# Reading the mutations of a minibinder against a YCII-related protein

The starting design is a 75-residue minibinder with three helices, set against a YCII-related domain-containing protein from leotiomyceta.

Target: MPKFMLLVRATHDSESGIPPSTAIIEEMMAYNTSLSEAGILLGAEGFLSSSKGARVSFTPQNESSVAPGPFTIESIISGFWIIKSKSLDEAISWARKAPFRAEGSAIEVRQIAGPEDFFGNQLTDELKTHEEELRRRTEERAVGE

Starting binder: DEELERYFEEYLEAAREYFRNPNPETRRRYRRALRRLIDYIEYLIENGEIDPEEFWAGMFFRFGLRIQRYLRRRR

Structure prediction before any mutation:
Amino acid sequence: MPKFMLLVRATHDSESGIPPSTAIIEEMMAYNTSLSEAGILLGAEGFLSSSKGARVSFTPQNESSVAPGPFTIESIISGFWIIKSKSLDEAISWARKAPFRAEGSAIEVRQIAGPEDFFGNQLTDELKTHEEELRRRTEERAVGE
Amino acid sequence: DEELERYFEEYLEAAREYFRNPNPETRRRYRRALRRLIDYIEYLIENGEIDPEEFWAGMFFRFGLRIQRYLRRRR
């Protein structure tokens, strides 16, 4: 089944570390519960303020530079969910249920590429299995560290 | 924190009962469990035992994964 990432835009409050209100917490907990009860939630993470992050930029000569945060709020993701969904339209309908209403709130819904998106029919099963194993090993290494 | 874990578990139990059988009594128990959890988190923040930014960043998104782990134990 296809996978989609729901990328949540940062807001002034999330960048400032301002705690959410009780009403927002209740609504968000209900939303998270609905994803879990539907059996579609595959992953989720929240990020700290971009002031605790950095961007590494590269030139065509593969030279790099580092810009410490904070960054312009329109360009910051505050967190994400990963869900399984049959289609983009279904994934969008899940995103629309999220209880965001702060100024500048948005969710970008993006399909995560799978083996069938990368390869054709001819070597699909063998390549899908190898790609899935590499992805699994990478995820295990990152979680364990 | 063992107390925080206990408050999470109480909330998850009340939430499951409410979603499975929604009525005024299950809604009241759900909202009470939520209020107790939030009050304890605010207490930990006021005492400097947890960083509010780190806690809310994690909880805001990862809460559903915690619910899934809880639900799997009940199967």

The binder's first two helices rest against the target helix running from T22 to E37. Its third helix touches that helix too, and extends across neighbouring loops and strands. Every structure and outcome here is a computational prediction, with nothing measured in the laboratory.

Each step mutates the binder and is compared with the parent sequence, the best design so far.

## Step 1

Problem: Binder F61 lies against target strand residues V8, A44 to G46 and S78 to W81. How does F61->W affect the predicted thermodynamic favourability of binding?

Solution: It is essentially unaffected, and the parent sequence stays. Tryptophan covers most of the same patch, apart from target A44 and S78. The site seems to accept a larger aromatic ring without rewarding it.

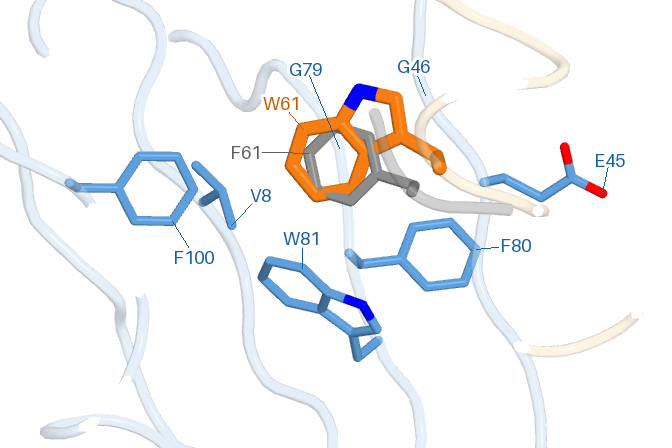
F61->W beside target V8, E45, F80 and W81, with the old side chain gray, the new one orange and the target's residues blue. Throughout, dashed lines are the polar contacts of just the one model drawn; the text counts only contacts that most of the models share.

## Step 2

Problem: Binder W56, in helix 3, rests against target P20 and I25. Would you keep the W56->E variant or drop it?

Solution: Drop it; predicted binding suffers. The variant cannot be placed reliably, so its contacts are unknown. A short, negatively charged side chain is plausibly a poor partner for these nonpolar residues.

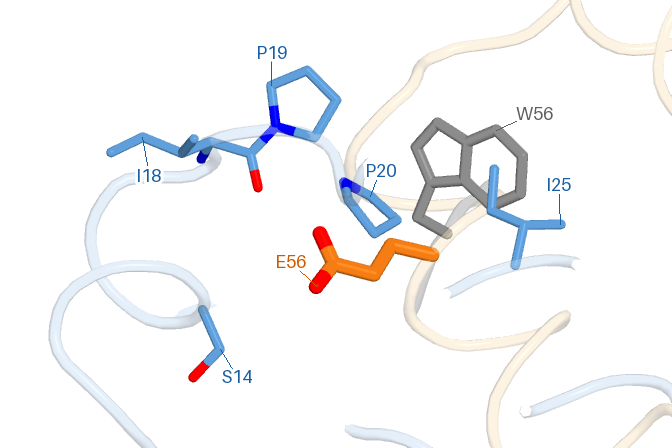
W56->E near target I18, P19, P20 and I25.

## Step 3

Problem: Binder R16, in helix 1, only grazes target E37. Is the binder predicted to bind better with R16->K?

Solution: No, about the same, so the parent sequence stands. Lysine keeps the positive charge but makes no lasting contact. The original touch probably contributes little.

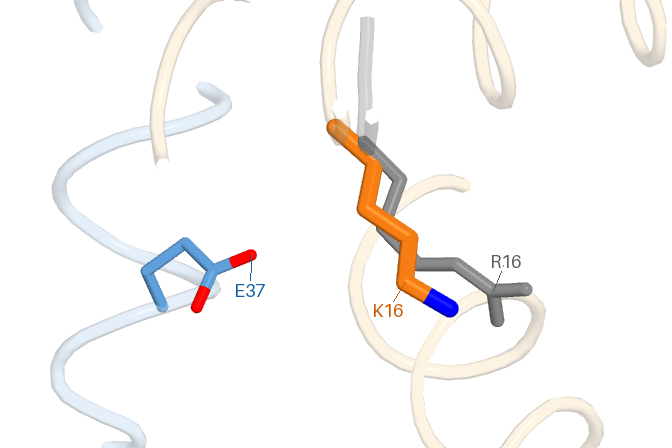
R16->K near target E37.

## Step 4

Problem: Binder F19, in helix 1, leans on target A30 and T33. What does F19->M do to the computed favourability of binding?

Solution: It barely moves, and the mutation is set aside. Methionine keeps target T33 and trades A30 for E37. A flexible nonpolar chain apparently serves as well as a ring here.

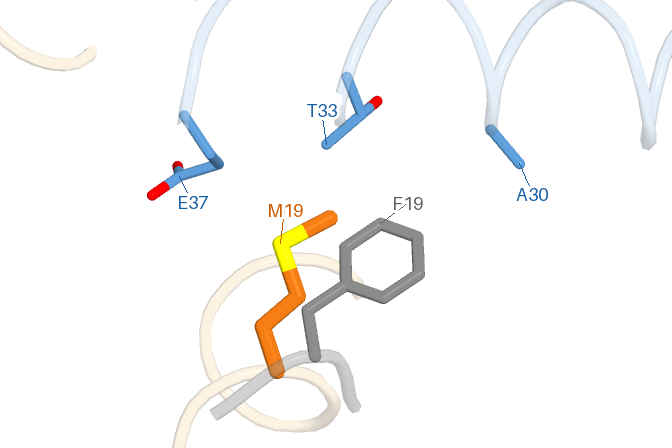
F19->M with target A30, T33 and E37.

## Step 5

Problem: Binder G64, in helix 3, hydrogen-bonds through its backbone to target S36. Would you keep or drop G64->V?

Solution: Drop it; modelled binding weakens. Valine touches target N32, but the S36 bond disappears, and binder F61, R62 and F63 each lose some contact. Glycine likely permits a close approach that a branched side chain obstructs.

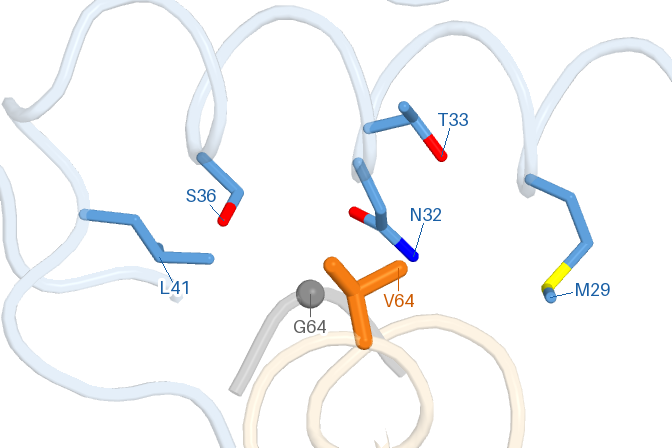
G64->V with target N32, T33, S36 and L41.

## Step 6

Problem: Binder F63, in helix 3, sits against target M29 and N32. Does F63->G improve predicted binding?

Solution: No, it is about the same, and the parent sequence remains. Glycine merely brushes target N32. Since removing the whole ring costs so little, its contacts appear dispensable.

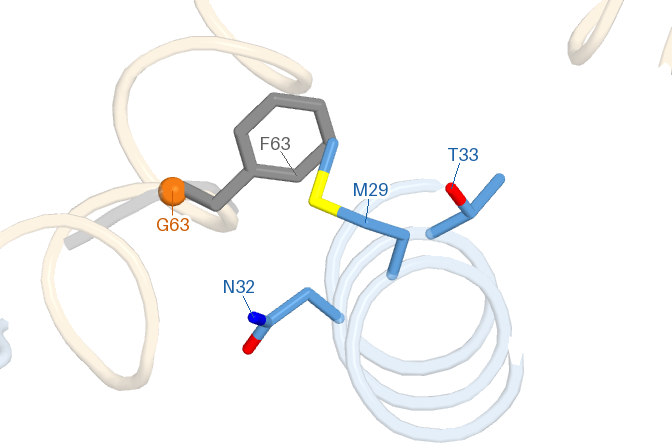
F63->G beside target M29, N32 and T33.

## Step 7

Problem: Binder E42, in helix 2, has no steady target contact, while L71, in helix 3, meets target E37. How does E42->Q + L71->W affect the predicted favourability of binding?

Solution: It goes up, and both mutations enter the parent sequence. Q42 hydrogen-bonds to target T22, W71 only skims target E37, and binder E54 leaves target L48. The new bond may help, as may shedding a negative charge near an acidic target helix, but neither mutation is tested alone.

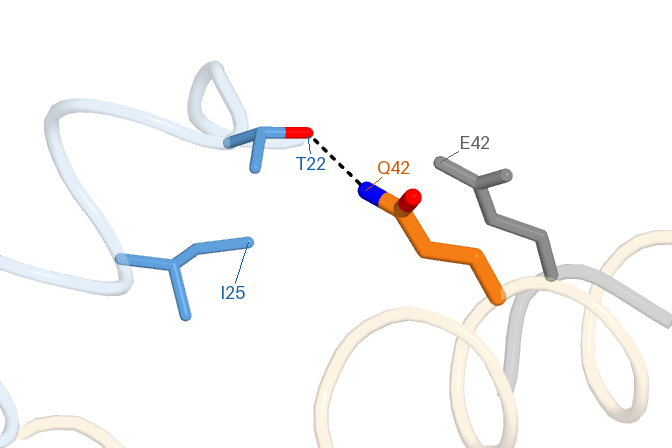
E42->Q with target T22 and I25.

## Step 8

Problem: Binder F61 covers the target's strands, now with a backbone hydrogen bond to W81. Binder I67, in helix 3, touches target T33 and S36. Is F61->W + I67->V one to keep or drop?

Solution: Drop it; predicted binding declines. W61 covers the patch but lacks the backbone bond, and the shorter V67 loses target T33. F61->W alone was neutral, which casts suspicion on V67, though that comparison used an earlier parent sequence.

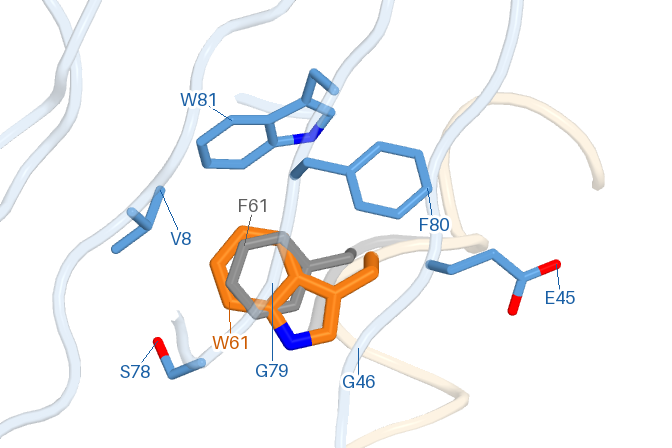
F61->W against target V8, E45, G46 and S78 to W81.

## Step 9

Problem: Binder R62, in helix 3, forms a salt bridge with target E45. Is binding expected to be better with R62->F?

Solution: No, worse, so arginine stays. Phenylalanine touches target A44 and E45 but cannot pair with the charge, and binder F61 loses target S78 and F80. Nonpolar contact seems an inadequate replacement for the salt bridge.

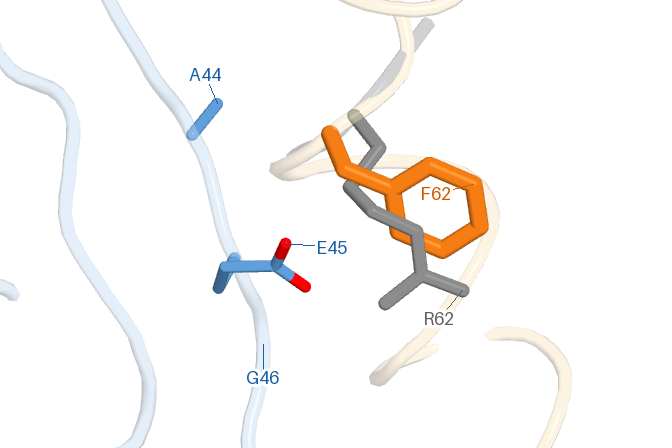
R62->F beside target A44, E45 and G46.

## Step 10

Problem: Binder I38, in helix 2, presses against target I25, E26 and M29. How does the computed favourability of binding respond to I38->V?

Solution: It goes up greatly, and V38 joins the parent sequence. Valine contacts target T22, I25 and E26. Binder I41 and Q42 now reach target I25, and binder I45 reaches target P20, although binder W56 and F60 give up contacts there. Removing one carbon probably lets helix 2 settle closer along the target.

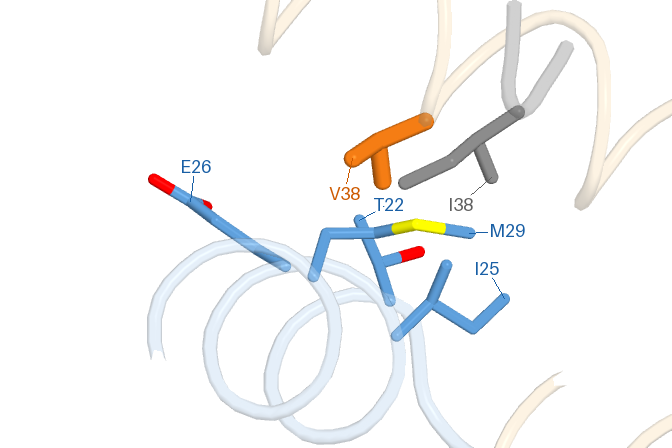
I38->V with target T22, I25, E26 and M29.

## Step 11

Problem: Binder W56 now touches target D13, S14, P20 and I24 and hydrogen-bonds to the backbone of I18. Would you keep or drop W56->R?

Solution: Either way; predicted binding hardly shifts, and W56 is retained. Arginine loses target P20 and I24, which binder F60 picks up, but preserves the rest. Like tryptophan, and unlike the glutamate tried on the starting design, it is long and donates hydrogen bonds, which may be what this site needs.

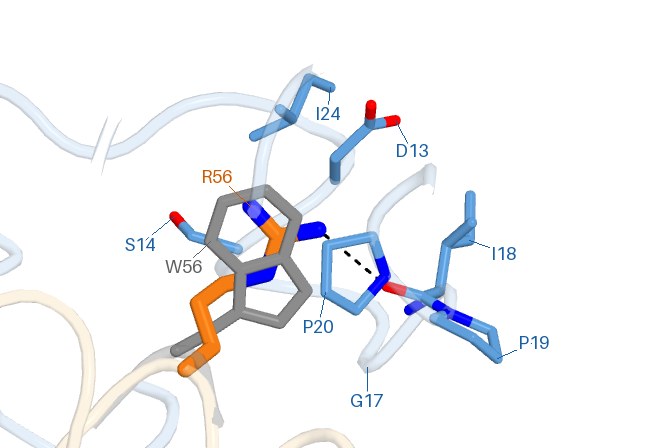
W56->R among target D13, S14, I18, P20 and I24.

## Step 12

Problem: Binder F61 still spans target V8, E45, G46 and S78 to W81. Does the modelled complex bind better with F61->R?

Solution: No, far worse, and the mutation is discarded. Arginine makes a salt bridge with target E45 but abandons the rest of the patch, including the backbone bond to W81. A flat aromatic ring likely fits this largely nonpolar surface in a way a charged chain cannot.

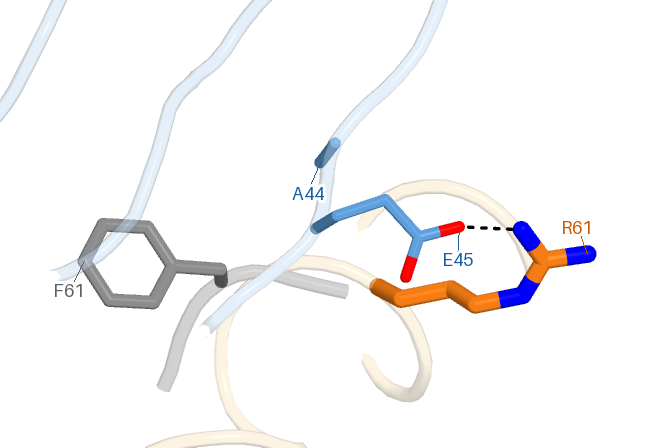
F61->R near target A44 and E45, with the old binder laid onto the new pose.

## Step 13

Problem: Binder Y11, in helix 1, touches and hydrogen-bonds to target T33, and L37, in helix 2, contacts target M29. How does Y11->F + L37->W affect the predicted favourability of binding?

Solution: It goes down sharply, so neither is kept. The binder shifts position, with F11 meeting target M29 and W37 scarcely reaching it. Binder V38 and I41 lose target E26 and I25, respectively. The missing hydroxyl, the added bulk or both could be responsible.

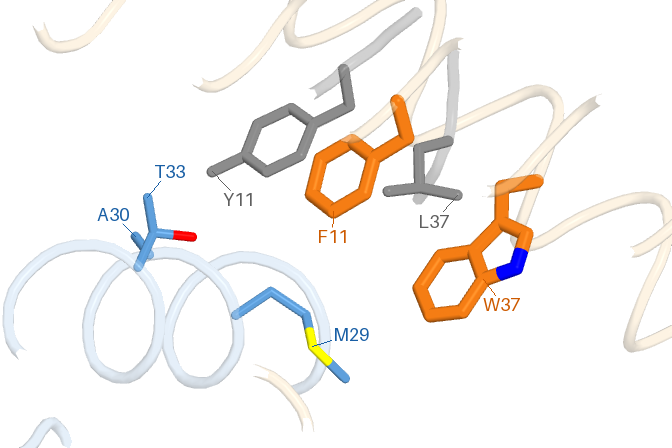
Y11->F + L37->W with target M29, A30 and T33.

## Step 14

Problem: Binder D39, in helix 2, lightly brushes target T22, and F61 occupies its strand patch. Would you keep the D39->E + F61->E variant or drop it?

Solution: Drop it; predicted binding suffers badly. E39 has no persistent contact, and E61 touches only target E45, a like charge. Given step 12, losing the ring is the likelier cause, though D39->E is never tested alone.

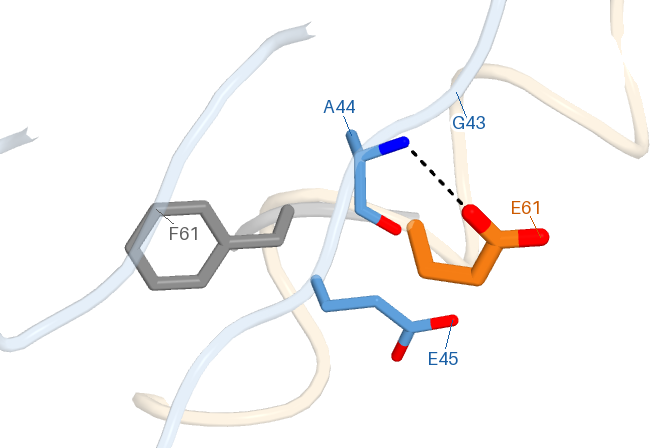
F61->E near target G43, A44 and E45, with the old binder laid onto the new pose.

## Step 15

Problem: Binder L37 and F63 both contact target M29, and F63 also meets N32. Is predicted binding better with L37->M + F63->Y?

Solution: No, worse, and the parent sequence holds. Both new residues reach target M29, but Y63 loses N32, and a backbone hydrogen bond from binder G64 to target N32 disappears. That bond may matter, but the loss cannot be assigned to either mutation.

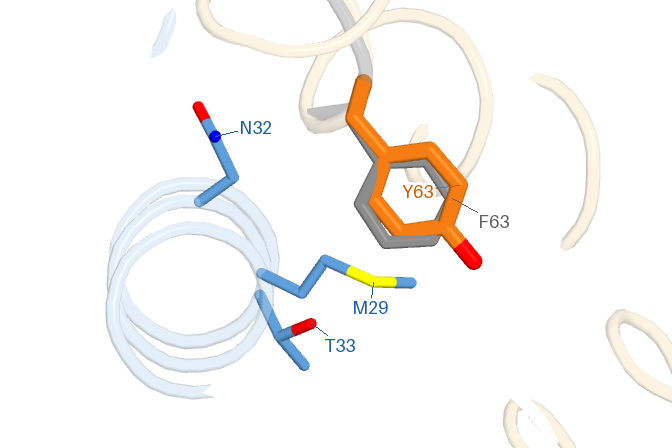
F63->Y beside target M29, N32 and T33.

## Step 16

Problem: Binder F60, in helix 3, contacts target M28, W81 and F100, with a backbone bond to N32. Binder W71 now lies along target T33, S36 and E37. What happens to the computed favourability of binding with F60->I + W71->L?

Solution: It falls steeply, so both aromatics stay. I60 keeps target M28 and the backbone bond but misses W81 and F100, while L71 just grazes S36. Binder G64 again loses its bond to target N32. Both smaller side chains cover less surface, and either may explain the fall.

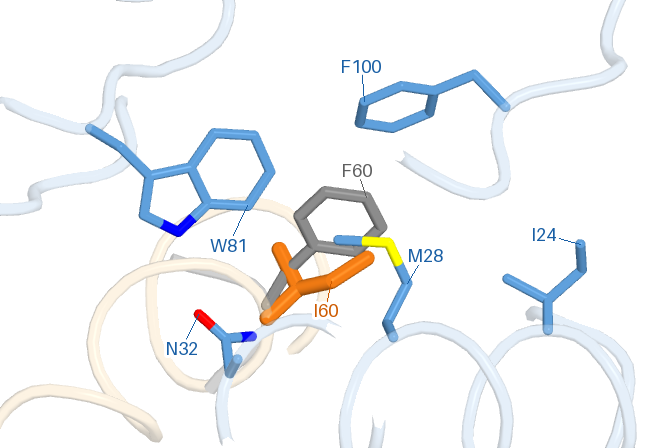
F60->I with target M28, N32, W81 and F100.

## Step 17

Problem: Binder E53, in helix 3, touches target L48, hydrogen-bonds to the backbone of S49 and forms a salt bridge with K52. Binder F63 meets target M29 and N32. Keep or drop E53->R + F63->L?

Solution: Either way; modelled binding is about level, and the parent sequence is unchanged. R53 gives up those interactions and only skims target S16 and G17, while L63 adds target M28. The salt bridge may be dispensable, or the two mutations may offset each other.

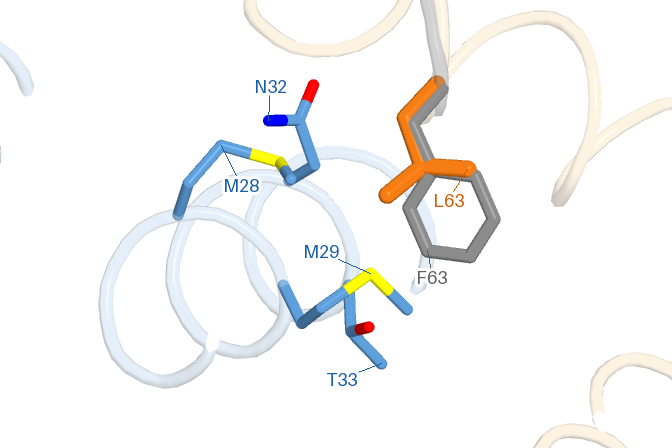
F63->L with target M28, M29, N32 and T33.

## Step 18

Problem: Binder L12, in helix 1, makes no steady contact with the target. Is the binder predicted to bind better with L12->A?

Solution: Yes, better, and A12 enters the parent sequence. Alanine makes no steady contact either. Elsewhere, binder Q68 gains a hydrogen bond to target S36, and binder I67 leaves target T33 and S36. The effect is presumably indirect, and the contacts do not clearly explain it.

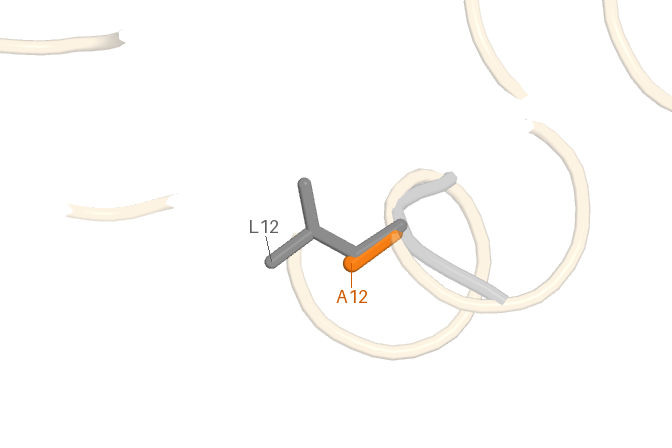
L12->A, with no target residue close enough to be drawn.

## Step 19

Problem: Binder L65, in helix 3, lies against target L41, G43 and A44. How does L65->I affect the predicted favourability of binding?

Solution: It is about unchanged, so leucine stays. Isoleucine keeps target L41 and G43 but loses A44. Either nonpolar shape seems adequate.

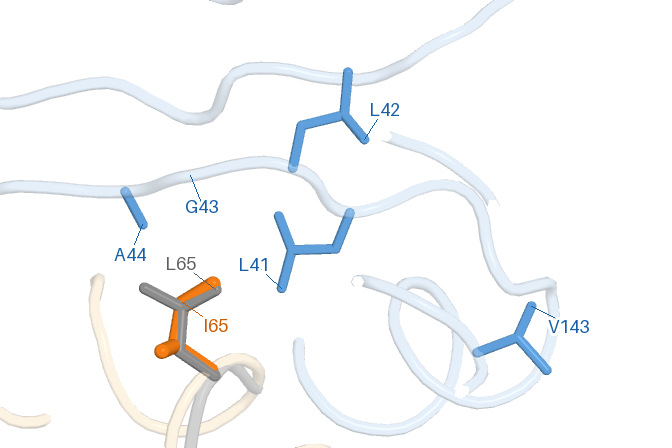
L65->I beside target L41, G43 and A44.

## The final design and what the target favors

The best design is the one from step 18, carrying L12->A + I38->V + E42->Q + L71->W. It is predicted to bind far better than the starting design, and its interface is modelled with confidence.

Final binder: DEELERYFEEYAEAAREYFRNPNPETRRRYRRALRRLVDYIQYLIENGEIDPEEFWAGMFFRFGLRIQRYWRRRR

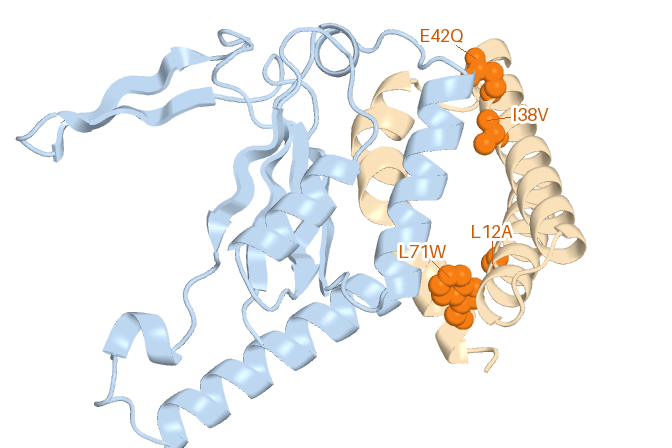
The final complex, with the target pale blue, the binder pale orange and side chains that differ from the start as orange spheres.

The predictions favor an aromatic ring at binder position 61, over target V8, G46 and S78 to W81. Beside it, they favor arginine at binder 62 to pair with target E45, and glycine at binder 64, whose backbone bonds to target N32 and S36. Along the target helix, a compact valine at binder 38 is preferred to isoleucine. Binder 56 accepts tryptophan or arginine, both long hydrogen-bond donors.

Evidence from paired mutations is less certain, but supports retaining binder Y11, L37, F60, Q42 and W71. Alanine is favored at binder 12 for unclear reasons, while binder positions 16, 19, 63 and 65 tolerate some substitution.

The predictions argue against a charged side chain at binder 61, glutamate at 56, trading the salt bridge at 62 for a ring, and adding bulk at 64.